# Reading a nanobody's interface with ribosomal protein eL31

The starting design is a 124-residue nanobody modelled against eL31, a protein of the archaeal large ribosomal subunit. Nothing here was measured: the structures and outcomes all come from prediction.

Target: MSQHSPRVHVIPLGDAWKASRLRRTDAAVRLVKEYAMRHGKASVVKISPKVNEILWANSRQSPPRRIRVVLEKEDEDTVVVRLENEASAEEKE

Starting design: QVQLQESGGGLVQAGESLRLSCAASGGLTSDSSMGWFRQAPGKEREFVASIEIRNGNTYAMDFVKGRFTISRDNSKNTLYLQMNSLKPEDTAVYYCAAVEPTYTPEFIIYRFYWGQGTQVTVSS

Predicted structure:
Amino acid sequence: MSQHSPRVHVIPLGDAWKASRLRRTDAAVRLVKEYAMRHGKASVVKISPKVNEILWANSRQSPPRRIRVVLEKEDEDTVVVRLENEASAEEKE
Amino acid sequence: QVQLQESGGGLVQAGESLRLSCAASGGLTSDSSMGWFRQAPGKEREFVASIEIRNGNTYAMDFVKGRFTISRDNSKNTLYLQMNSLKPEDTAVYYCAAVEPTYTPEFIIYRFYWGQGTQVTVSS
């Protein structure tokens, strides 16, 4: 069977919950940026507003424990981070 | 162009302290953050701690909580990492980083700048 889940990444954000309550979502955003920089091998990370909305959806204190994203290389030094459903043009999960 | 230069690494015994420094040149905006990452042999680079330039808010990973303190001297544009109670597991190359955001209608764009790294070795 061929495998085809390219560019779908599940980013673990659990370590963000180890930050203080007022800083948890900021820590989650940092984990997303770091993950994208490392896995996309890029120094420029572009984050879709929809990804940011998910990270902040509950409050500054309650980021999700993980997030499913697609990493898309825009060029050799730039990676774009989008939600999985955003990349597939579907709004349902 | 932001340029970062680390110093202060070295060889120490478990339980001892070190202070890492990172001199920044070039312009960082107040929306930027600075931080420390580390990379142990055979492992991927991992975040350690960061500080937001505008408000001085800090973030640190749980594995260093209570032992490492990040700070910044605005007058000298210098970032510090005070590392206390060092353990052999802290052995790594420590990298200074700066992250500059740009806000557009379509994306939030983050640019990463990196230093060359400084070696910290903690012997048991």

Numbering runs sequentially along each chain, without an antibody scheme. The nanobody's CDR3 lies along a target strand, with Ile108, Tyr110 and Phe112 making backbone hydrogen bonds to the target's Ile47, Val45 and Ser43. Framework residues Phe37, Glu44, Phe47 and Trp114 cover a target helix running from Arg30 to Arg38, while CDR2 meets the target's Arg23 and Asp26.

Each variant is built on the current lead, initially this design, and compared with it. Mutated positions always belong to the nanobody.

## Variant 1

Q: In CDR3, Val99 grazes the target's Lys33, while Tyr110 rests against Lys33 and Ile47 and bonds to the Val45 backbone. What does V99Q + Y110F do?

A: Predicted affinity decreases sharply, and the starting design remains the lead. The complex cannot be placed with confidence, so there are no new contacts to interpret. The missing hydroxyl, the longer polar side chain at 99, or both could be responsible.

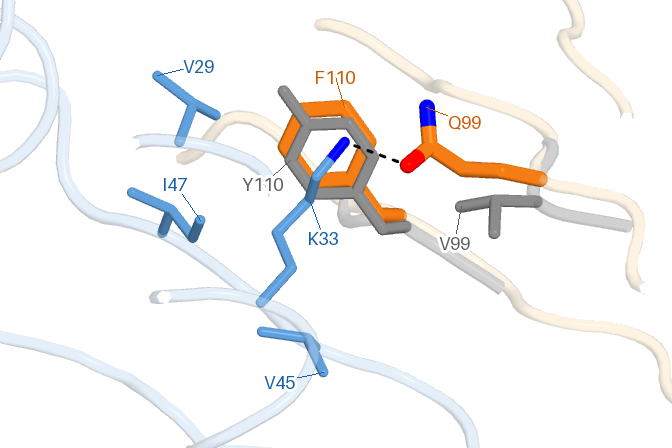
V99Q + Y110F near the target's Val29, Lys33, Val45 and Ile47, with old side chains gray, new ones orange and target residues blue. Dashes in these pictures mark polar contacts in a single prediction; the description keeps to bonds found in a majority of the models.

## Variant 2

Q: Asn57 in CDR2 hydrogen-bonds to the target's Arg23, and Phe112 contacts Lys33, Met37, Ser43 and Val45. How does N57R + F112Y fare?

A: The pair is computed to be favorable and becomes the current lead. Arg57 lies against Arg23, trading the hydrogen bond for a nearby like charge. Tyr112 keeps Met37, Ser43 and the backbone bond. These contacts do not explain the gain, and neither mutation can be credited alone.

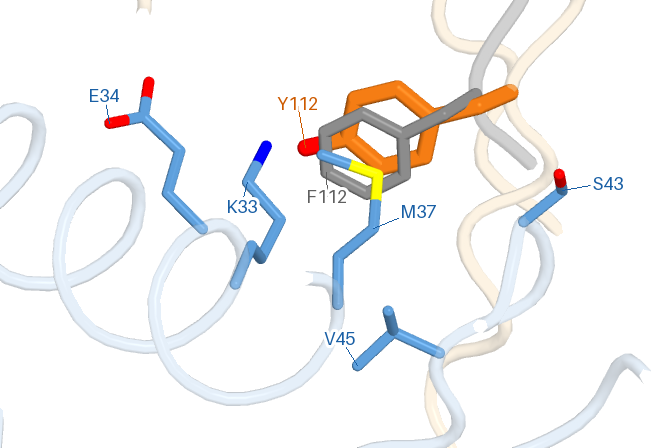
F112Y with the target's Lys33, Glu34, Met37, Ser43 and Val45.

## Variant 3

Q: Phe107 sits on the target's Lys46, Ile47, Ser48, Val80 and Arg82, and Tyr112 on Met37 and Ser43. What follows from F107Y + Y112W?

A: Computed binding goes down, so neither is kept. Tyr107 loses Arg82, Trp112 adds Lys33 and Glu34, and the nanobody's Asp62 picks up the target's Lys18. The added hydroxyl or the larger ring may fit poorly despite the new contacts.

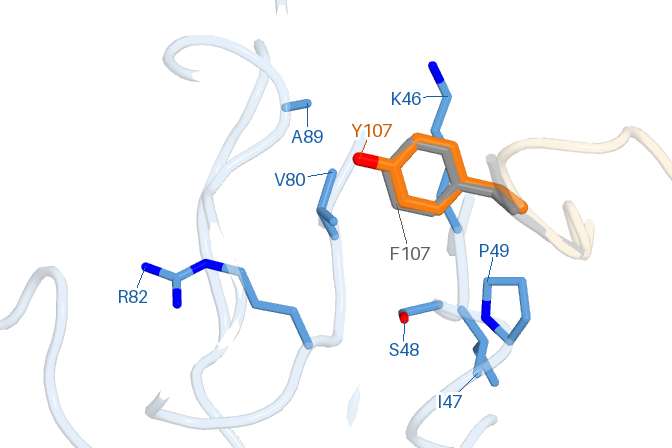
F107Y among the target's Lys46, Ile47, Ser48, Val80 and Arg82.

## Variant 4

Q: In the current lead, Tyr59 of CDR2 only brushes the target's Ala19, Arg23, Ala27 and Arg30. What is the effect of Y59E?

A: Predicted affinity increases, and Glu59 is carried forward. It forms a salt bridge with Arg30. A carboxylate paired with this positive helix residue probably contributes more than a loosely placed ring.

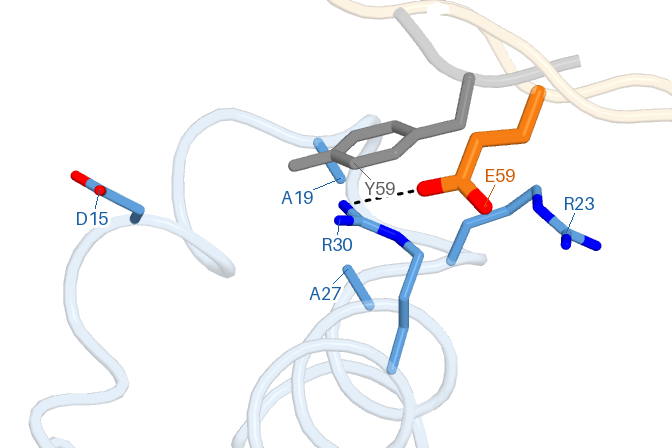
Y59E near the target's Ala19, Arg23, Ala27 and Arg30.

## Variant 5

Q: Glu59 pairs with the target's Arg30, and Phe107 covers the patch around Lys46 and Val80. What happens with E59F + F107Y?

A: This combination is computed to be unfavorable and is dropped. Phe59 touches Arg30 but cannot form a salt bridge, and Tyr107 again lacks the Arg82 contact. Losing the charge pair is a plausible cost, though the tyrosine may share the blame.

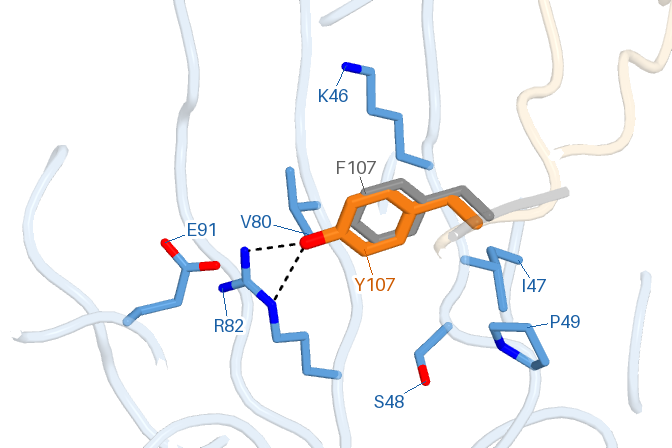
F107Y beside the target's Lys46, Ile47, Ser48, Val80 and Arg82.

## Variant 6

Q: Pro105 in CDR3 has only a glancing contact with the target's Pro49. How does P105S compare?

A: Predicted affinity is about the same, and proline stays. Serine is just as marginal against Pro49. Proline restricts a backbone more than serine does, but the loop apparently does not rely on that here.

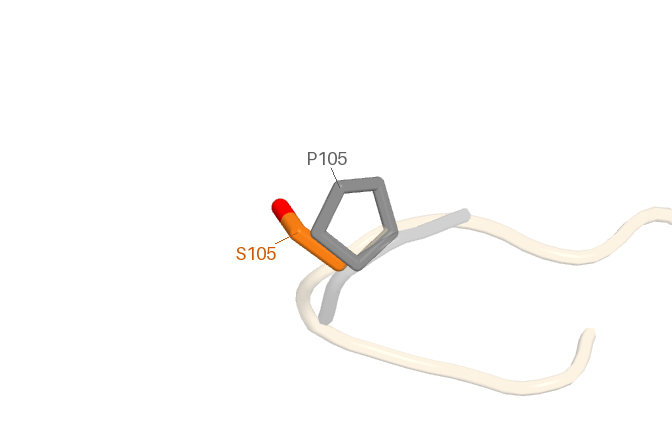
P105S, with no target residue close enough to be drawn.

## Variant 7

Q: Ile108 bonds to the backbone of the target's Ile47 and leans on Asn52. What does I108V do?

A: Computed binding holds roughly steady, leaving the current lead in place. The shorter valine gives up Asn52 but retains the backbone bond, which suggests that the main chain matters more at this position.

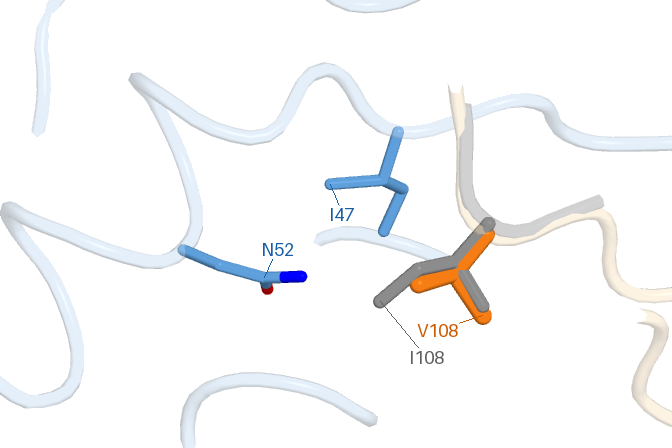
I108V with the target's Ile47 and Asn52.

## Variant 8

Q: Arg57 lies near the target's like-charged Arg23 and Arg60, while Glu59 pairs with Arg30. What comes of R57Y + E59F?

A: Predicted affinity is lower, and both are discarded. Each ring settles against Arg23, and the nanobody's Asp62 contacts the target's Lys18. The likely cost is the vanished Arg30 salt bridge, outweighing any relief from repulsion, although neither mutation is isolated.

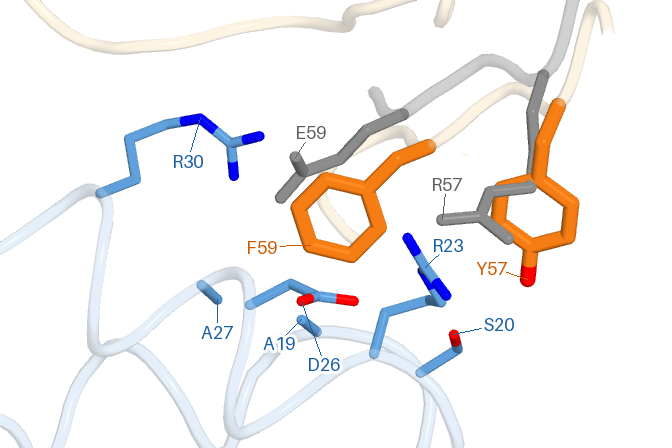
R57Y + E59F near the target's Arg23, Asp26, Ala27 and Arg30.

## Variant 9

Q: Phe107 lies against the target's Lys46, Ile47, Ser48, Val80 and Arg82. What is predicted for F107K?

A: Computed binding goes down steeply, so phenylalanine stays. Lys107 finds no stable partner and the pose shifts. The nanobody's Glu44 stops packing against the target's Arg38, and Arg57 moves away from Arg60. A flexible positive side chain is probably a poor substitute for a ring beside Lys46 and Arg82, and the wider disturbance suggests that this position anchors the complex.

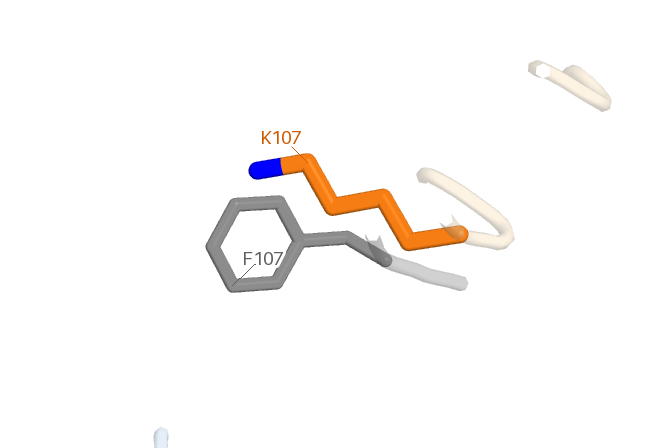
F107K, with the old binder laid onto the new pose and no target residue close enough to be drawn.

## Variant 10

Q: Glu52 in CDR2 has no consistent target contact in the current lead, and Phe107 occupies its patch by Lys46 and Val80. How does E52K + F107W fare?

A: Predicted affinity is higher, and both mutations join the current lead. Lys52 only skims the target's Asp26. Trp107 retains Lys46, Ile47, Ser48 and Val80, loses Arg82, and reaches Ala89 and Lys92 in a helix. The broader ring is an appealing explanation, but a contribution from the charge reversal at 52 cannot be excluded.

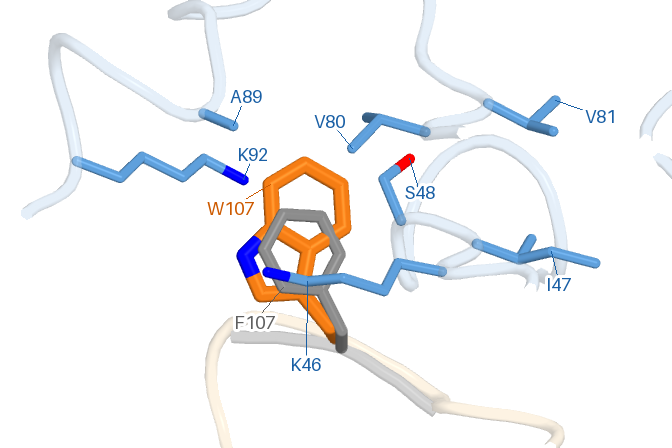
F107W with the target's Lys46, Ile47, Ser48, Val80, Ala89 and Lys92.

## Variant 11

Q: Thr58 in CDR2 makes a backbone hydrogen bond with the target's Arg23. What does T58D do?

A: Predicted affinity is essentially unchanged, and threonine is retained. Asp58 makes the same bond but no salt bridge. An acidic residue near an arginine seems to add little unless the charged groups actually meet.

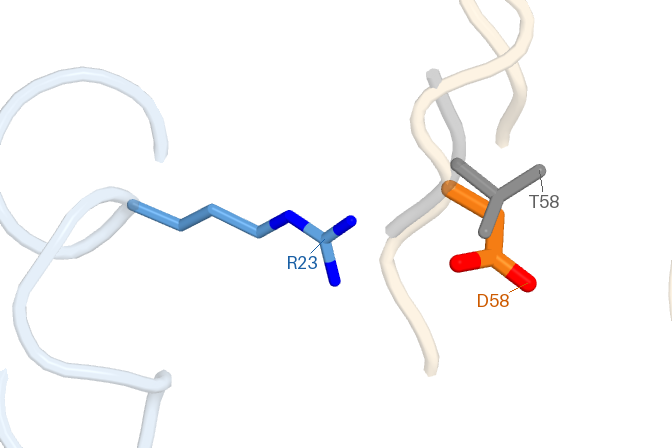
T58D beside the target's Arg23.

## Variant 12

Q: Ile108 touches the target's Asn52 and pairs with the Ile47 backbone. What is the result of I108Y?

A: The mutation is computed to be about neutral and is not adopted. Tyr108 preserves both interactions and adds Pro49. Since valine also made little difference, side-chain size appears secondary here.

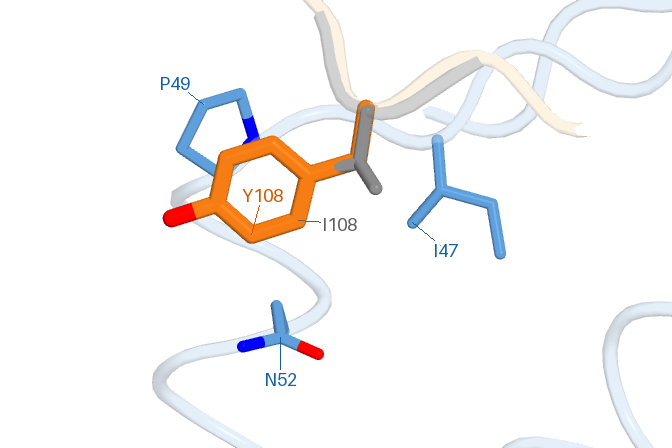
I108Y with the target's Ile47, Pro49 and Asn52.

## Variant 13

Q: Arg111 in CDR3 rests on Val44 of the target strand. How does R111T compare?

A: Computed binding hardly moves, and arginine stays. Thr111 makes only faint contact with Ser43 and Val44, so neither arginine's charge nor its packing seems essential.

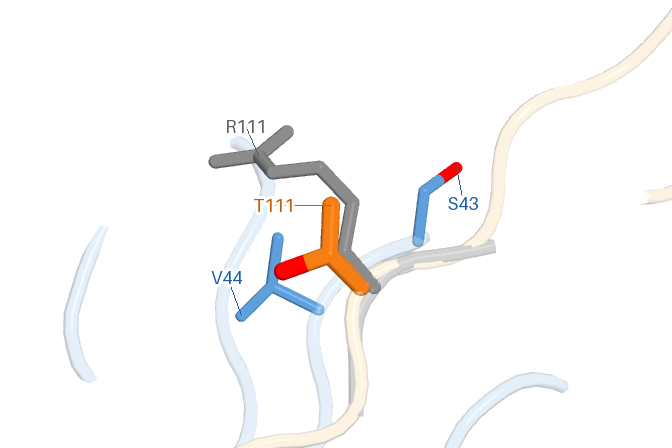
R111T near the target's Ser43 and Val44.

## Variant 14

Q: Thr58 engages the target's Arg23 through a backbone hydrogen bond. What happens with T58H?

A: Predicted affinity stays level, as it did with aspartate, and the current lead stands. His58 keeps the bond, and the nanobody's Asp62 gains contact with the target's Lys18. A main-chain interaction would explain why such different side chains behave alike.

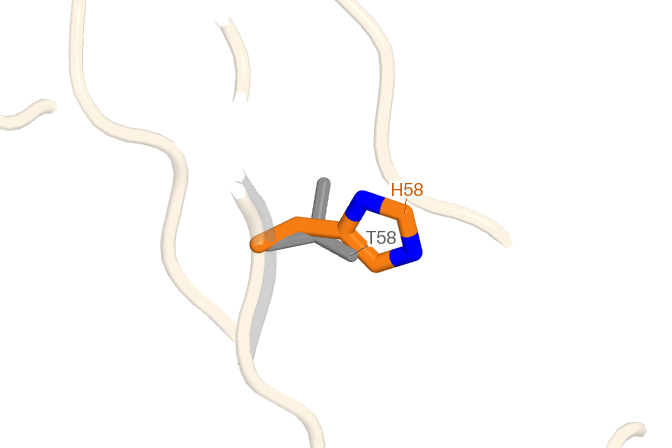
T58H, with no target residue near enough to be drawn.

## Variant 15

Q: Trp107 spans the target's Lys46, Ile47, Ser48, Val80, Ala89 and Lys92. What does W107V do?

A: Predicted affinity decreases, so tryptophan remains. Val107 reaches only Lys46 and Ile47. Being hydrophobic is apparently not enough, and a broad side chain seems necessary to cover the rest of this patch.

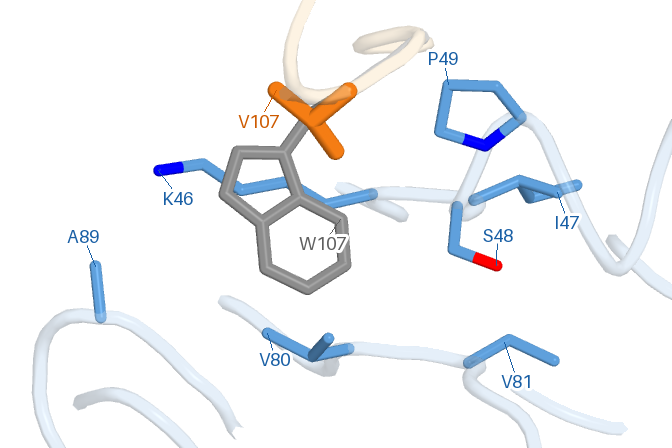
W107V with the target's Lys46, Ile47, Ser48, Val80 and Ala89.

## Variant 16

Q: Ile109 lies against the target's Lys46, and Arg111 against Val44. What follows from I109A + R111K?

A: The pair is computed to be unfavorable and is set aside. Ala109 scarcely reaches Val45 and Lys46. Lys111 keeps Val44 and gains a hydrogen bond to Ser43 and a salt bridge with Asp77. Because position 111 tolerated threonine, lost packing at 109 is the likelier cause, though it was not tested alone.

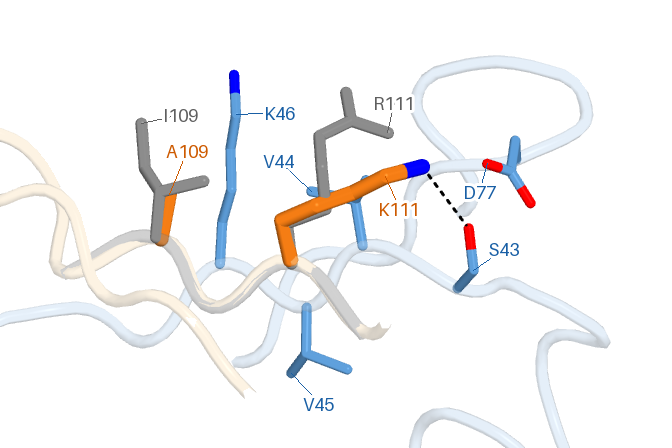
I109A + R111K with the target's Ser43, Val44, Val45, Lys46 and Asp77.

## Variant 17

Q: In the current lead, Tyr112 contacts the target's Lys33, Met37 and Ser43 and bonds to the Ser43 backbone. How does Y112L fare?

A: Predicted affinity is much lower, and tyrosine stays. Leu112 maintains Met37, Ser43 and the backbone bond but loses Lys33. That modest difference only partly explains so large a drop. A flat ring may fill the space between helix and strand better than a branched chain.

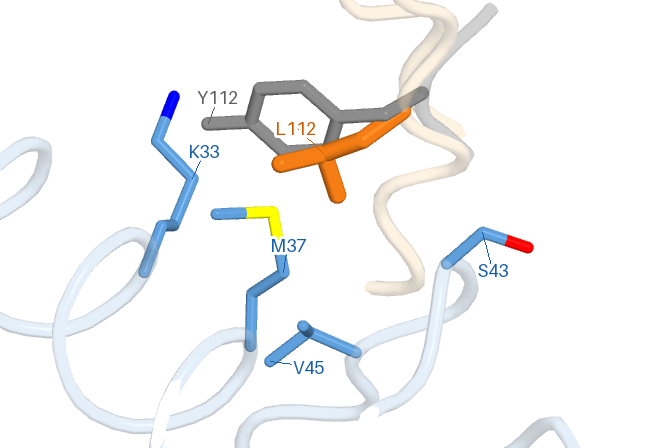
Y112L among the target's Lys33, Met37, Ser43 and Val45.

## Variant 18

Q: Ile108 meets the target's Ile47 backbone and Asn52, while Tyr112 meets Lys33, Met37 and Ser43. What is the effect of I108L + Y112W?

A: Computed binding goes down, and neither mutation is kept. Both backbone bonds survive, Leu108 adds packing against Ile47, and Trp112 extends to Glu34. Position 108 tolerated other substitutions, and Trp112 also appeared in the unfavorable variant 3, so an oversized ring at 112 is the main suspect, without being proven.

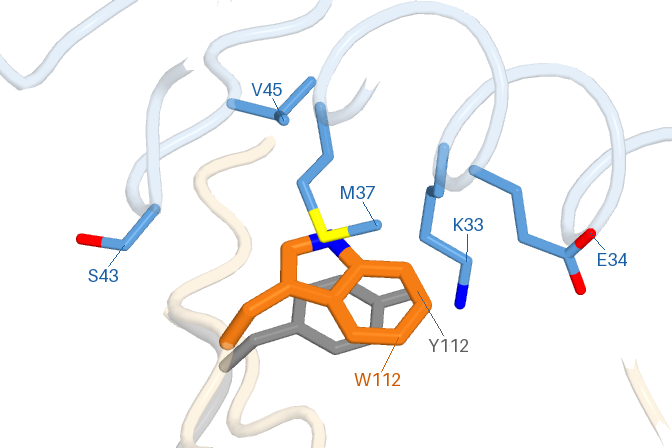
Y112W with the target's Lys33, Glu34, Met37, Ser43 and Val45.

## The final design

The best design is variant 10, which carries E52K + N57R + Y59E + F107W + F112Y. Its predicted affinity is far higher than the starting design's, and its interface is modelled with confidence.

Final design: QVQLQESGGGLVQAGESLRLSCAASGGLTSDSSMGWFRQAPGKEREFVASIKIRNGRTEAMDFVKGRFTISRDNSKNTLYLQMNSLKPEDTAVYYCAAVEPTYTPEWIIYRYYWGQGTQVTVSS

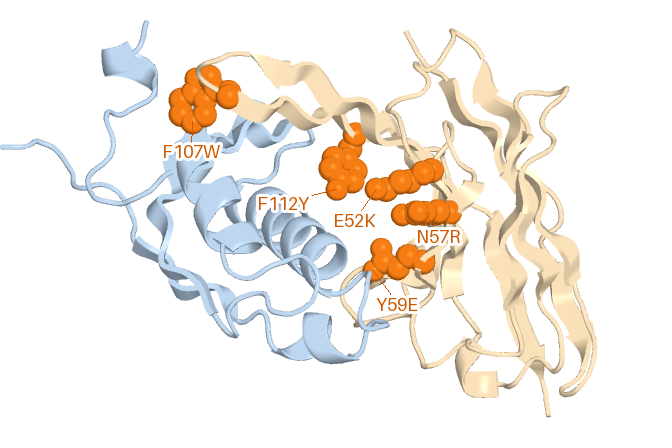
The whole final complex, with the target pale blue, the binder pale orange and side chains that differ from the start as orange spheres.

## What the predictions favor

The predictions favor a CDR3 that pairs its backbone with the target's Ser43, Val45 and Ile47 and places aromatic rings at both ends of that stretch. Nanobody position 107 suits a broad ring, with tryptophan reaching from the target's Lys46 and Val80 to Ala89 and Lys92. Position 112 suits tyrosine against Lys33, Met37 and Ser43. In CDR2, glutamate is favored at 59, opposite the target's Arg30.

The nanobody's Ile109, Tyr110 and Val99 are prudent to keep, although each was changed only in a pair. Its framework residues Phe37, Glu44, Phe47 and Trp114 cover the target helix but were never varied. Lys52 and Arg57 arrived alongside other mutations, so their own value is unknown. Positions 58, 105, 108 and 111 tolerate the single substitutions tried.

The clearest things to avoid are lysine or valine at 107 and leucine at 112. Tyrosine at 107, tryptophan at 112 and phenylalanine at 59 are also suspect, having appeared only in pairs with lower predicted affinity.